# Reading an antibody interface with a phage connector protein

Target, a phage gp6-like head-tail connector protein: MLDLTRTKSYLQVDFEDDDDFINLLVNASYIYLQNCTGKDFSQINNSLADLFCLALIKECYDNRDLTVAKAGDKLRHVMQSILIQLTYN

Starting antibody Fv: VH: QVQLQQSGAEVKKPGESLKISCKGSGYSFTSHDIGWVRQMPGKGLEWMGIINPSSSNTRYSPSFQGQVTISADKSISTAYMQWSSLKASDTAMYYCARLGSVTRGGGTTYSTSGYDIWGQGTMVTVSS VL: DIQMTQSPSTLSASVGDRVTITCRASQSIGYLLAWYQQKPGKAPKLLIYQASKLQSGVPSRFSGSESGTEFTLTISSLQPDDFATYYCQQAFNRPRTFGQGTKLEIK

In silico complex, binder last:
């Protein structure tokens, strides 16, 4: 599962006032991935899961009027092969 | 003691410059963002902006962008707000505040997004 | 900008009463809300962070809750020390807007 430090590095954020928001996005992104795949990636280290969640987090971070569901639905079409691998491997 | 000590009250005329200070003590100054809040007489609280004292990176509310400058000198644990040309409408109480943090199990520390320590305020009066 | 609308603007209550103050966000903000108390001539004091977490040193009669975009601050048994103005503040996006305040007057 992504931590706050790694996620902030990816987002290129050094302010602390977004820490709560980023933590909310991290949690929501793994819930979304679990709903898509039927698997809980929040308790394991998986680079493809982390990559999908980082893309989702960045989309929501940059566009704060997007829900995680809407951002995730947008990303499903672009990251379909990653989702298939996470679902069936 | 964790505290933020602000500079004293100011009485100024329109067009004058001003720099007010906010000194942190009793904690690691560079480990917490510092926010600034305005309160006009008899009015509510207005968020003005924030600074990361370690990097000096700032963000402003659109209402205050270009109206004030937020800065910090981490070598003396002090944040600043300054005006190049005061207006009568700048008459207000100005607070600095420290962004709070919490440590989770495993020792991970992160911000709670609440301002847990506030300065006592600096009253700025701008009149002819 | 996210608008935070507090209600009521002024509230009168007696010592011992249960008091509820509400704050509504103009959009979803998750749990990213704080409550502050401010007494005349004093700086604000943090009461509640993350919508429902009690700040250290704050009496347990204070509590916070959320439902959708509506947030509540509850004082379970009003004390004389609770005379103050209360503000909510969202922490979802910049600027970190405050509600307009609720003045609590004790009869």
């Amino acid at each position: 599962m992504l931590d706050l430090t790694r996620t902030k590095s990816y987002l290129q954020v050094d302010f602390e006032d977004d820490d709560d928001f980023i933590n909310l996005l991290v949690n929501a992104s793994y819930i979304y991935l679990q709903n898509c795949t039927g698997k809980d990636f929040s308790q394991i280290n998986n680079s493809l899961a982390d990559l999908f969640c980082l893309a989702l987090i960045k989309e929501c971070y940059d566009n704060r009027d997007l829900t995680v569901a809407k951002a995730g639905d947008k990303l499903r079409h672009v990251m379909q092969s990653i989702l298939i691998q996470l679902t069936y491997n | 003691q964790v505290q933020l000590q602000q500079s004293g009250a100011e009485v100024k005329k329109p067009g004058e410059s001003l720099k007010i200070s906010c000194k942190g003590s009793g904690y690691s100054f560079t480990s917490h963002d510092i926010g600034w809040v305005r309160q006009m007489p008899g009015k509510g609280l207005e968020w003005m902006g924030i600074i990361n004292p370690s990097s000096s990176n700032t963000r402003y509310s659109p209402s205050f962008q270009g109206q004030v400058t937020i800065s910090a000198d981490k070598s003396i644990s002090t944040a600043y707000m300054q005006w190049s040309s005061l207006k009568a409408s700048d008459t207000a109480m100005y607070y600095c505040a420290r962004l709070g943090s919490v440590t989770r199990g495993g020792g991970t520390t992160y911000s709670t997004s609440g301002y847990d320590i506030w300065g006592q305020g600096t009253m700025v009066t701008v009149s002819s | 900008d996210i608008q935070m609308t507090q209600s009521p603007s002024t509230l009168s209550a007696s010592v011992g009463d249960r008091v509820t103050i509400t704050c509504r966000a103009s959009q979803s903000i998750g749990y990213l809300l704080a409550w502050y108390q401010q007494k005349p001539g004093k700086a604000p004091k943090l009461l509640i962070y993350q919508a429902s977490k009690l700040q250290s040193g704050v009496p347990s009669r204070f509590s916070g809750s959320e439902s959708g975009t509506e947030f509540t601050l509850t004082i379970s048994s009003l004390q004389p020390d609770d005379f103050a103005t209360y503000y909510c503040q969202q922490a979802f996006n910049r600027p970190r807007t405050f509600g307009q305040g609720t003045k609590l007057e004790i009869k």

The site is an acidic loop and helix spanning target D14 to D20, with hydrophobic footholds at F15, F21 and L24, and R64 nearby. Binder residues are marked heavy or light and numbered sequentially along each chain; unmarked residues are the target's. All structures here are models, and the effects on binding are computed from them rather than measured.

## Step 1: heavy I50W+I51Y+Y110E

What happens to binding in the heavy I50W+I51Y+Y110E variant?

Prediction: It likely goes down. Heavy W50 adds a hydrogen bond to D17 and heavy E110 one to N23, but heavy D33 loses its F15 contact and its hydrogen bonds to E16. The bulkier residues may disturb the fit around the target loop. The starting design stays.

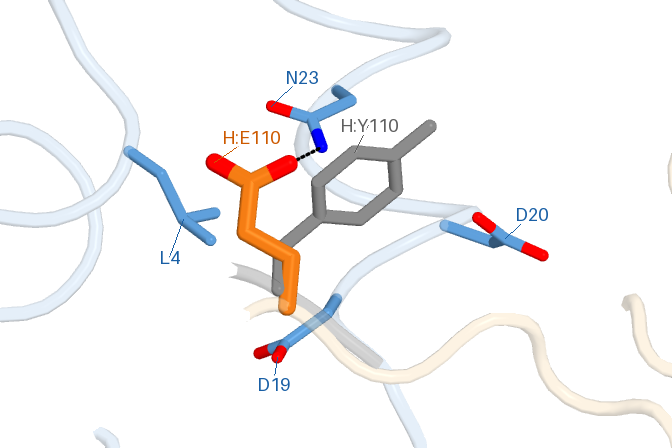
Heavy Y110E near target L4, D19, D20 and N23, with the old side chain gray, the new one orange and target residues blue. Throughout, dashed lines are the polar contacts of just the one model drawn; only those that persist from model to model count as bonds in the text.

## Step 2: heavy S113H + light A91N+N93Q

Does heavy S113H + light A91N+N93Q improve binding?

Prediction: No, it makes binding much worse. Heavy S113 in CDR-H3 originally hydrogen-bonds to D20, and light N93 rests against R64. Histidine may crowd D20, but the variant cannot be placed reliably, so the cause is uncertain.

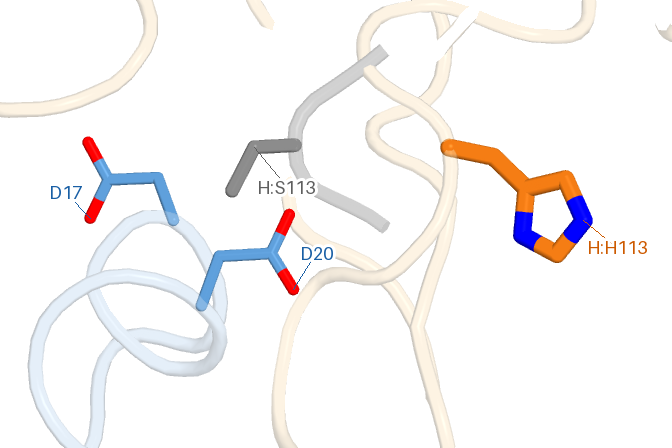
Heavy S113H, overlaid on the earlier pose, near target D17 and D20.

## Step 3: heavy N52G+R59H + light G30L+R96P

Judge heavy N52G+R59H + light G30L+R96P: does binding drop?

Prediction: Yes, it drops sharply. No dependable complex emerges. Proline cannot replace the salt bridges from light R96 to D17 and D18, and glycine lacks the amide that heavy N52 offers D14. Either loss could contribute.

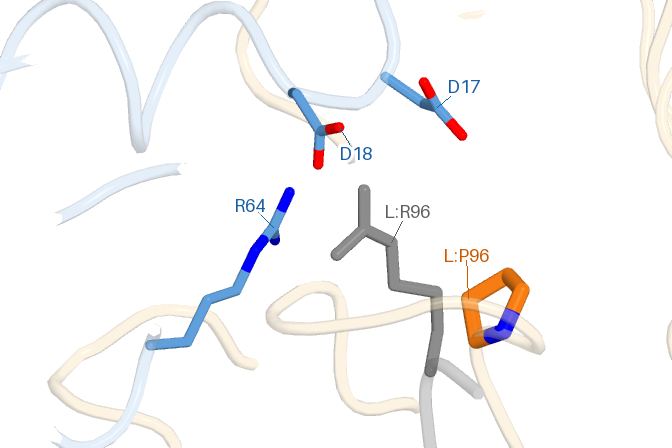
Light R96P near target D17, D18 and R64.

## Step 4: heavy N57D+G107S+D116G + light G30F

What happens to binding with heavy N57D+G107S+D116G + light G30F?

Prediction: It likely goes up a lot. In CDR-L1, light G30 only grazes L24, whereas phenylalanine lies against both F21 and L24. Covering this hydrophobic patch plausibly outweighs heavy N57D, which trades a hydrogen bond to D14 for a nearby like charge. Heavy 107 and 116 make no lasting target contact, though heavy H32 now engages E16. No single change can be credited, and all four carry forward in the best design so far.

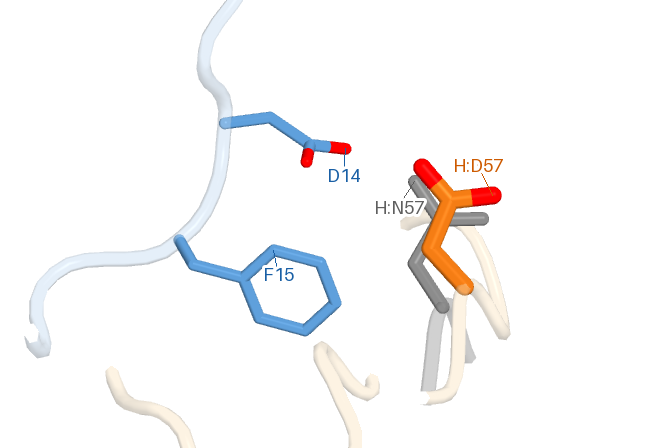
Heavy N57D beside target D14 and F15.

## Step 5: heavy L99T+G114Y + light F30G

Does heavy L99T+G114Y + light F30G improve binding?

Prediction: No, it weakens binding greatly. The ring covering F21 and L24 disappears, and heavy T99 loses leucine's contacts with E16 and D17. The binder adopts another pose, with heavy Y114 against D14, perhaps because both supports are gone.

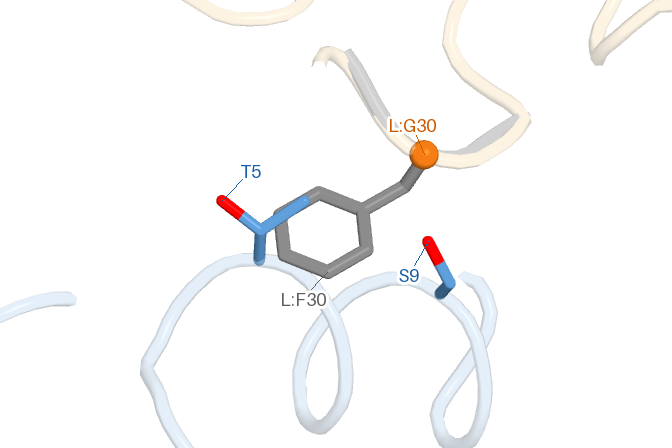
Light F30G near target T5 and S9, with the old binder overlaid on the new pose.

## Step 6: heavy D33S+D57S+L99V+Y110S

Judge heavy D33S+D57S+L99V+Y110S: does binding drop?

Prediction: No, it holds about steady. Serines at heavy 33 and 57 remove negative charges beside the acidic loop and hydrogen-bond to E16 and D14, respectively. However, heavy 110 leaves L4 and heavy H32 leaves E16, so gains and losses may cancel. These changes are not kept.

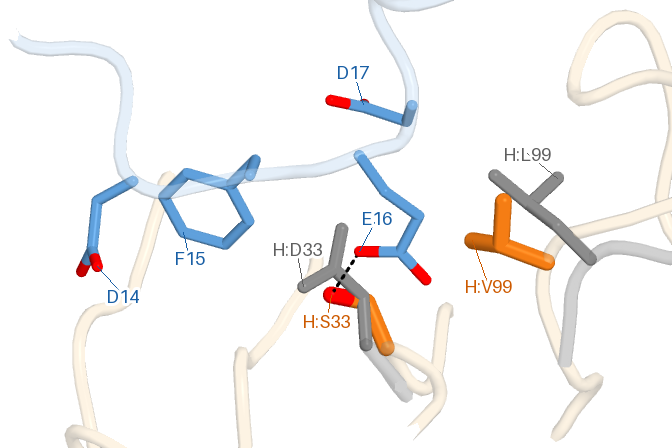
Heavy D33S+L99V beside target D14 through D17.

## Step 7: heavy D33G+Y110F + light Y31R+R94K

What happens to binding with heavy D33G+Y110F + light Y31R+R94K?

Prediction: It likely falls steeply. The pose shifts: heavy 33 releases the acidic loop, light 31 leaves L24, and light 94 loses its salt bridge to D17 despite staying positive. Heavy F110 bonds to R64 through its backbone, apparently too little compensation.

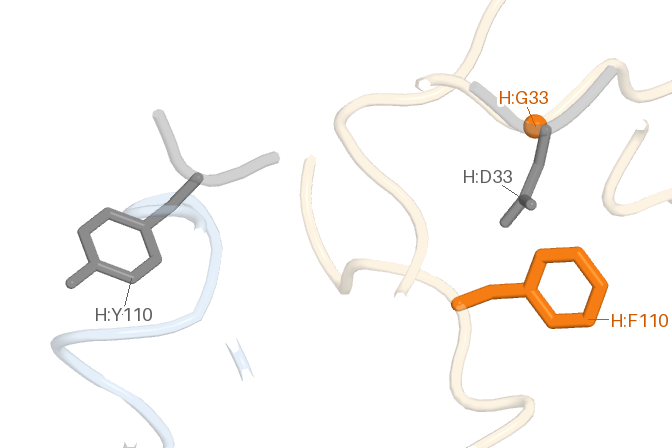
Heavy D33G+Y110F, with the old binder overlaid on the new pose.

## Step 8: heavy D33E+I50G + light L32Q+A91T

Does heavy D33E+I50G + light L32Q+A91T improve binding?

Prediction: No, binding becomes far worse. The variant has no trustworthy placement to inspect. Removing the heavy I50 side chain from F15 and D17, and making light L32 polar beside F21, may cost hydrophobic packing.

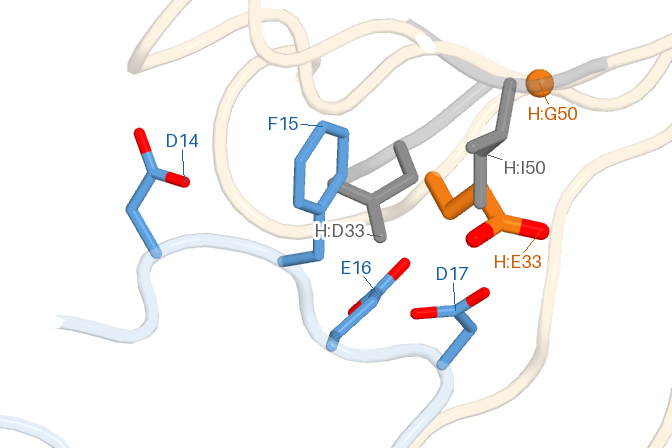
Heavy D33E+I50G, overlaid on the earlier pose, near target D14 through D17.

## Step 9: heavy S101V+G105S + light F30Y

Judge heavy S101V+G105S + light F30Y: does binding drop?

Prediction: No, it climbs. Light Y30 keeps an aromatic ring on F21 and L24. Neither heavy change contacts the target consistently, yet CDR-H3 contacts shift: heavy S111 exchanges its hydrogen bond to E16 for one to D20, heavy T112 bonds to the E16 backbone, and heavy Y110 leaves L4. The loop may sit better, though the responsible change is unclear. This becomes the best design so far.

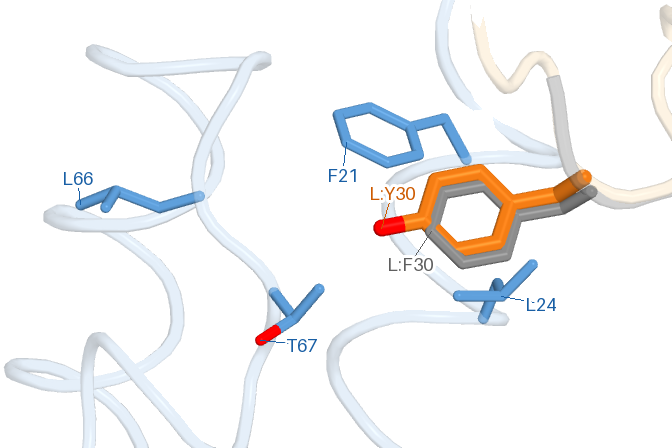
Light F30Y near target F21, L24, L66 and T67.

## Step 10: heavy I51Y+L99V+S113L + light L32E

What happens to binding with heavy I51Y+L99V+S113L + light L32E?

Prediction: It likely goes far down. Without a credible pose, only the old contacts offer clues. Light E32 would put negative charge beside D20 and F21, while heavy L113 lacks serine's hydroxyl for bonding to D20.

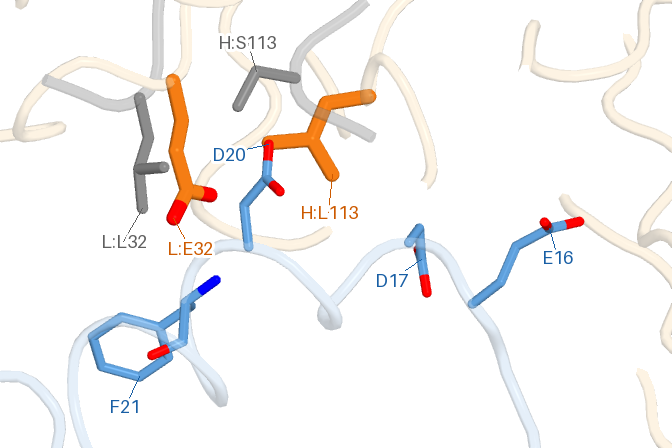
Light L32E + heavy S113L near target E16, D17, D20 and F21.

## Step 11: heavy I50S+I51M + light Q50K

Does heavy I50S+I51M + light Q50K improve binding?

Prediction: No, it makes binding worse. Small, polar heavy S50 scarcely reaches F15 and loses D17. Light K50 touches D20 but forms neither glutamine's hydrogen bond nor a salt bridge. These losses seem to outweigh a salt bridge gained between light R94 and D18.

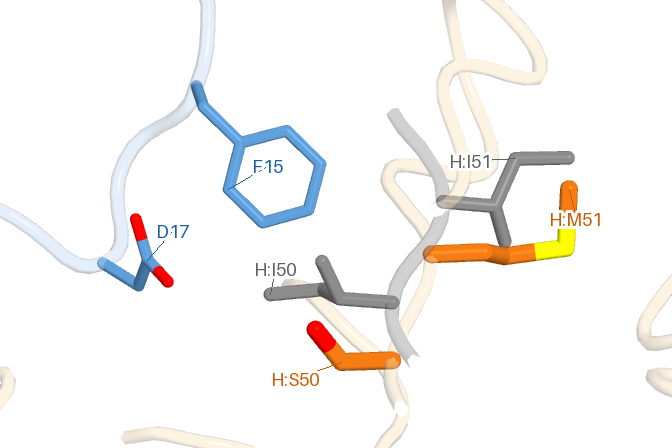
Heavy I50S+I51M near target F15 and D17.

## Step 12: heavy D33M+T58R+L99Q+S113Y

Judge heavy D33M+T58R+L99Q+S113Y: does binding drop?

Prediction: Yes, by a large margin. Heavy M33 still touches the acidic loop but loses aspartate's hydrogen bonds to E16 and D17. Heavy Q99 disengages from both residues, and heavy Y113 holds D20 only through its backbone. Relieving charge repulsion apparently cannot repay these losses.

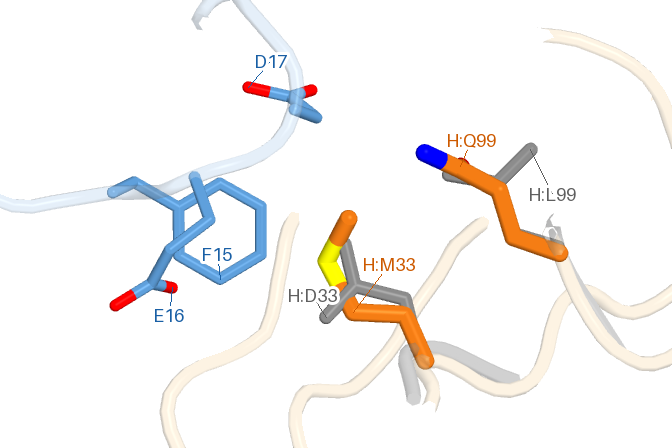
Heavy D33M+L99Q near target F15, E16 and D17, with the old binder overlaid on the new pose.

## Step 13: heavy N52Q+R59I+L99V + light Y30H

What happens to binding with heavy N52Q+R59I+L99V + light Y30H?

Prediction: It likely declines. The smaller, more polar light H30 keeps L24 but loses F21. Heavy Q52 gives up the hydrogen bond to the D14 backbone, and heavy V99 misses D17. Valine retains that contact in step 6, so its effect probably depends on the accompanying changes.

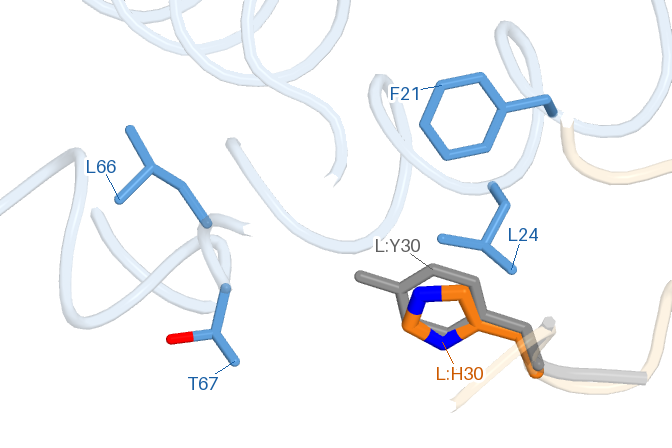
Light Y30H near target F21, L24, L66 and T67.

## Step 14: heavy D33N+L99Y + light L32Y+F92L

Does heavy D33N+L99Y + light L32Y+F92L improve binding?

Prediction: No, it leaves binding much weaker. Heavy N33 loses the bond to the D17 backbone, and light L92 no longer lies against R64, though its backbone bond remains. Light Y32 gains L24 as light Y31 loses it. These modest shifts do not fully explain so large a fall.

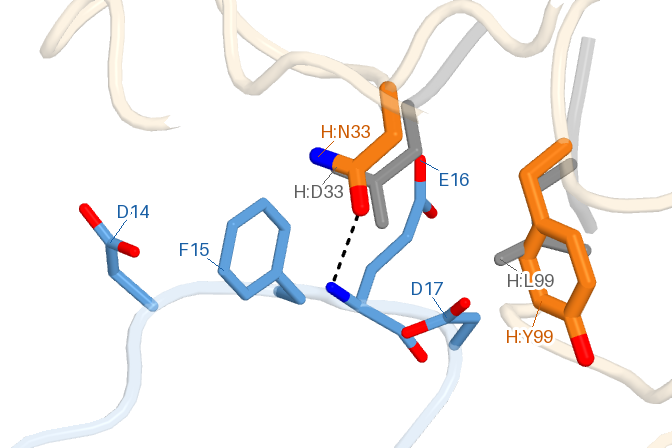
Heavy D33N+L99Y beside target D14 through D17.

## Step 15: heavy G100A+T112N + light Y30G

Judge heavy G100A+T112N + light Y30G: does binding drop?

Prediction: Yes, it drops heavily. No convincing pose is found. As in step 5, glycine removes the ring covering F21 and L24. Replacing heavy T112 may also upset its hydrogen bonds to E16 and D20.

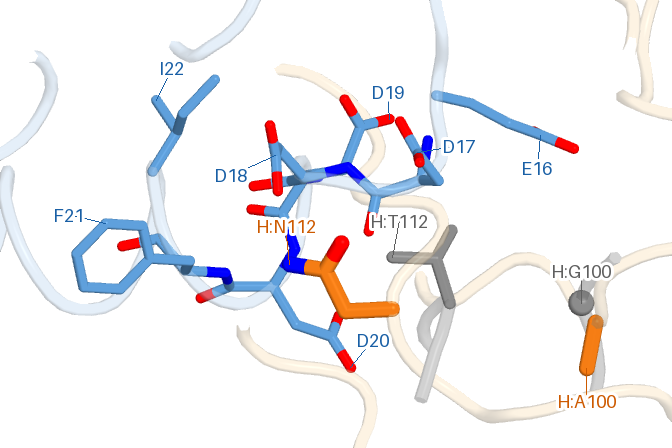
Heavy T112N+G100A, overlaid on the earlier pose, near target E16 through I22.

## The resulting design

The best design overall comes from step 9 and carries heavy N57D+S101V+G105S+G107S+D116G + light G30Y. Its interface is confidently modelled, and it is predicted to bind far better than the start.

Final sequence: VH: QVQLQQSGAEVKKPGESLKISCKGSGYSFTSHDIGWVRQMPGKGLEWMGIINPSSSDTRYSPSFQGQVTISADKSISTAYMQWSSLKASDTAMYYCARLGVVTRSGSTTYSTSGYGIWGQGTMVTVSS VL: DIQMTQSPSTLSASVGDRVTITCRASQSIYYLLAWYQQKPGKAPKLLIYQASKLQSGVPSRFSGSESGTEFTLTISSLQPDDFATYYCQQAFNRPRTFGQGTKLEIK

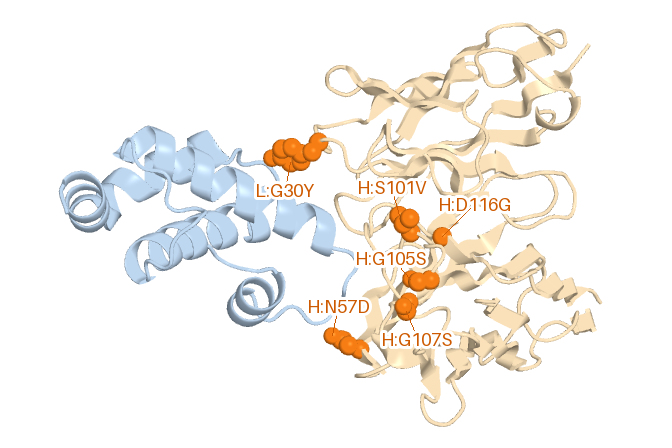
The final complex, with the target pale blue, the binder pale orange and side chains that differ from the start as orange spheres.

## What this target wants

The predictions favor an aromatic ring, tyrosine or phenylalanine, at light 30 over target F21 and L24, flanked by light Y31, L32 and F92. They also favor aliphatic side chains at heavy 50 and 99 against the F15–D17 stretch.

Around the target's acids, they favor well-placed polar partners: light R94 and R96 for salt bridges, heavy N52 and S55 for D14, heavy H32 for E16, and small hydroxyl residues at heavy 111–113, with light Q50, for D20. Heavy 33 appears to need hydrogen bonds to the loop, with aspartate or serine tolerated.

Designs are predicted to fare worse with glycine or histidine at light 30, bulky residues at heavy 113, polar residues at light 32, or either CDR-L3 arginine replaced. Adding positive charge offers no assured benefit, even at this acidic site. Because every step combines changes, these preferences for individual positions remain inferences.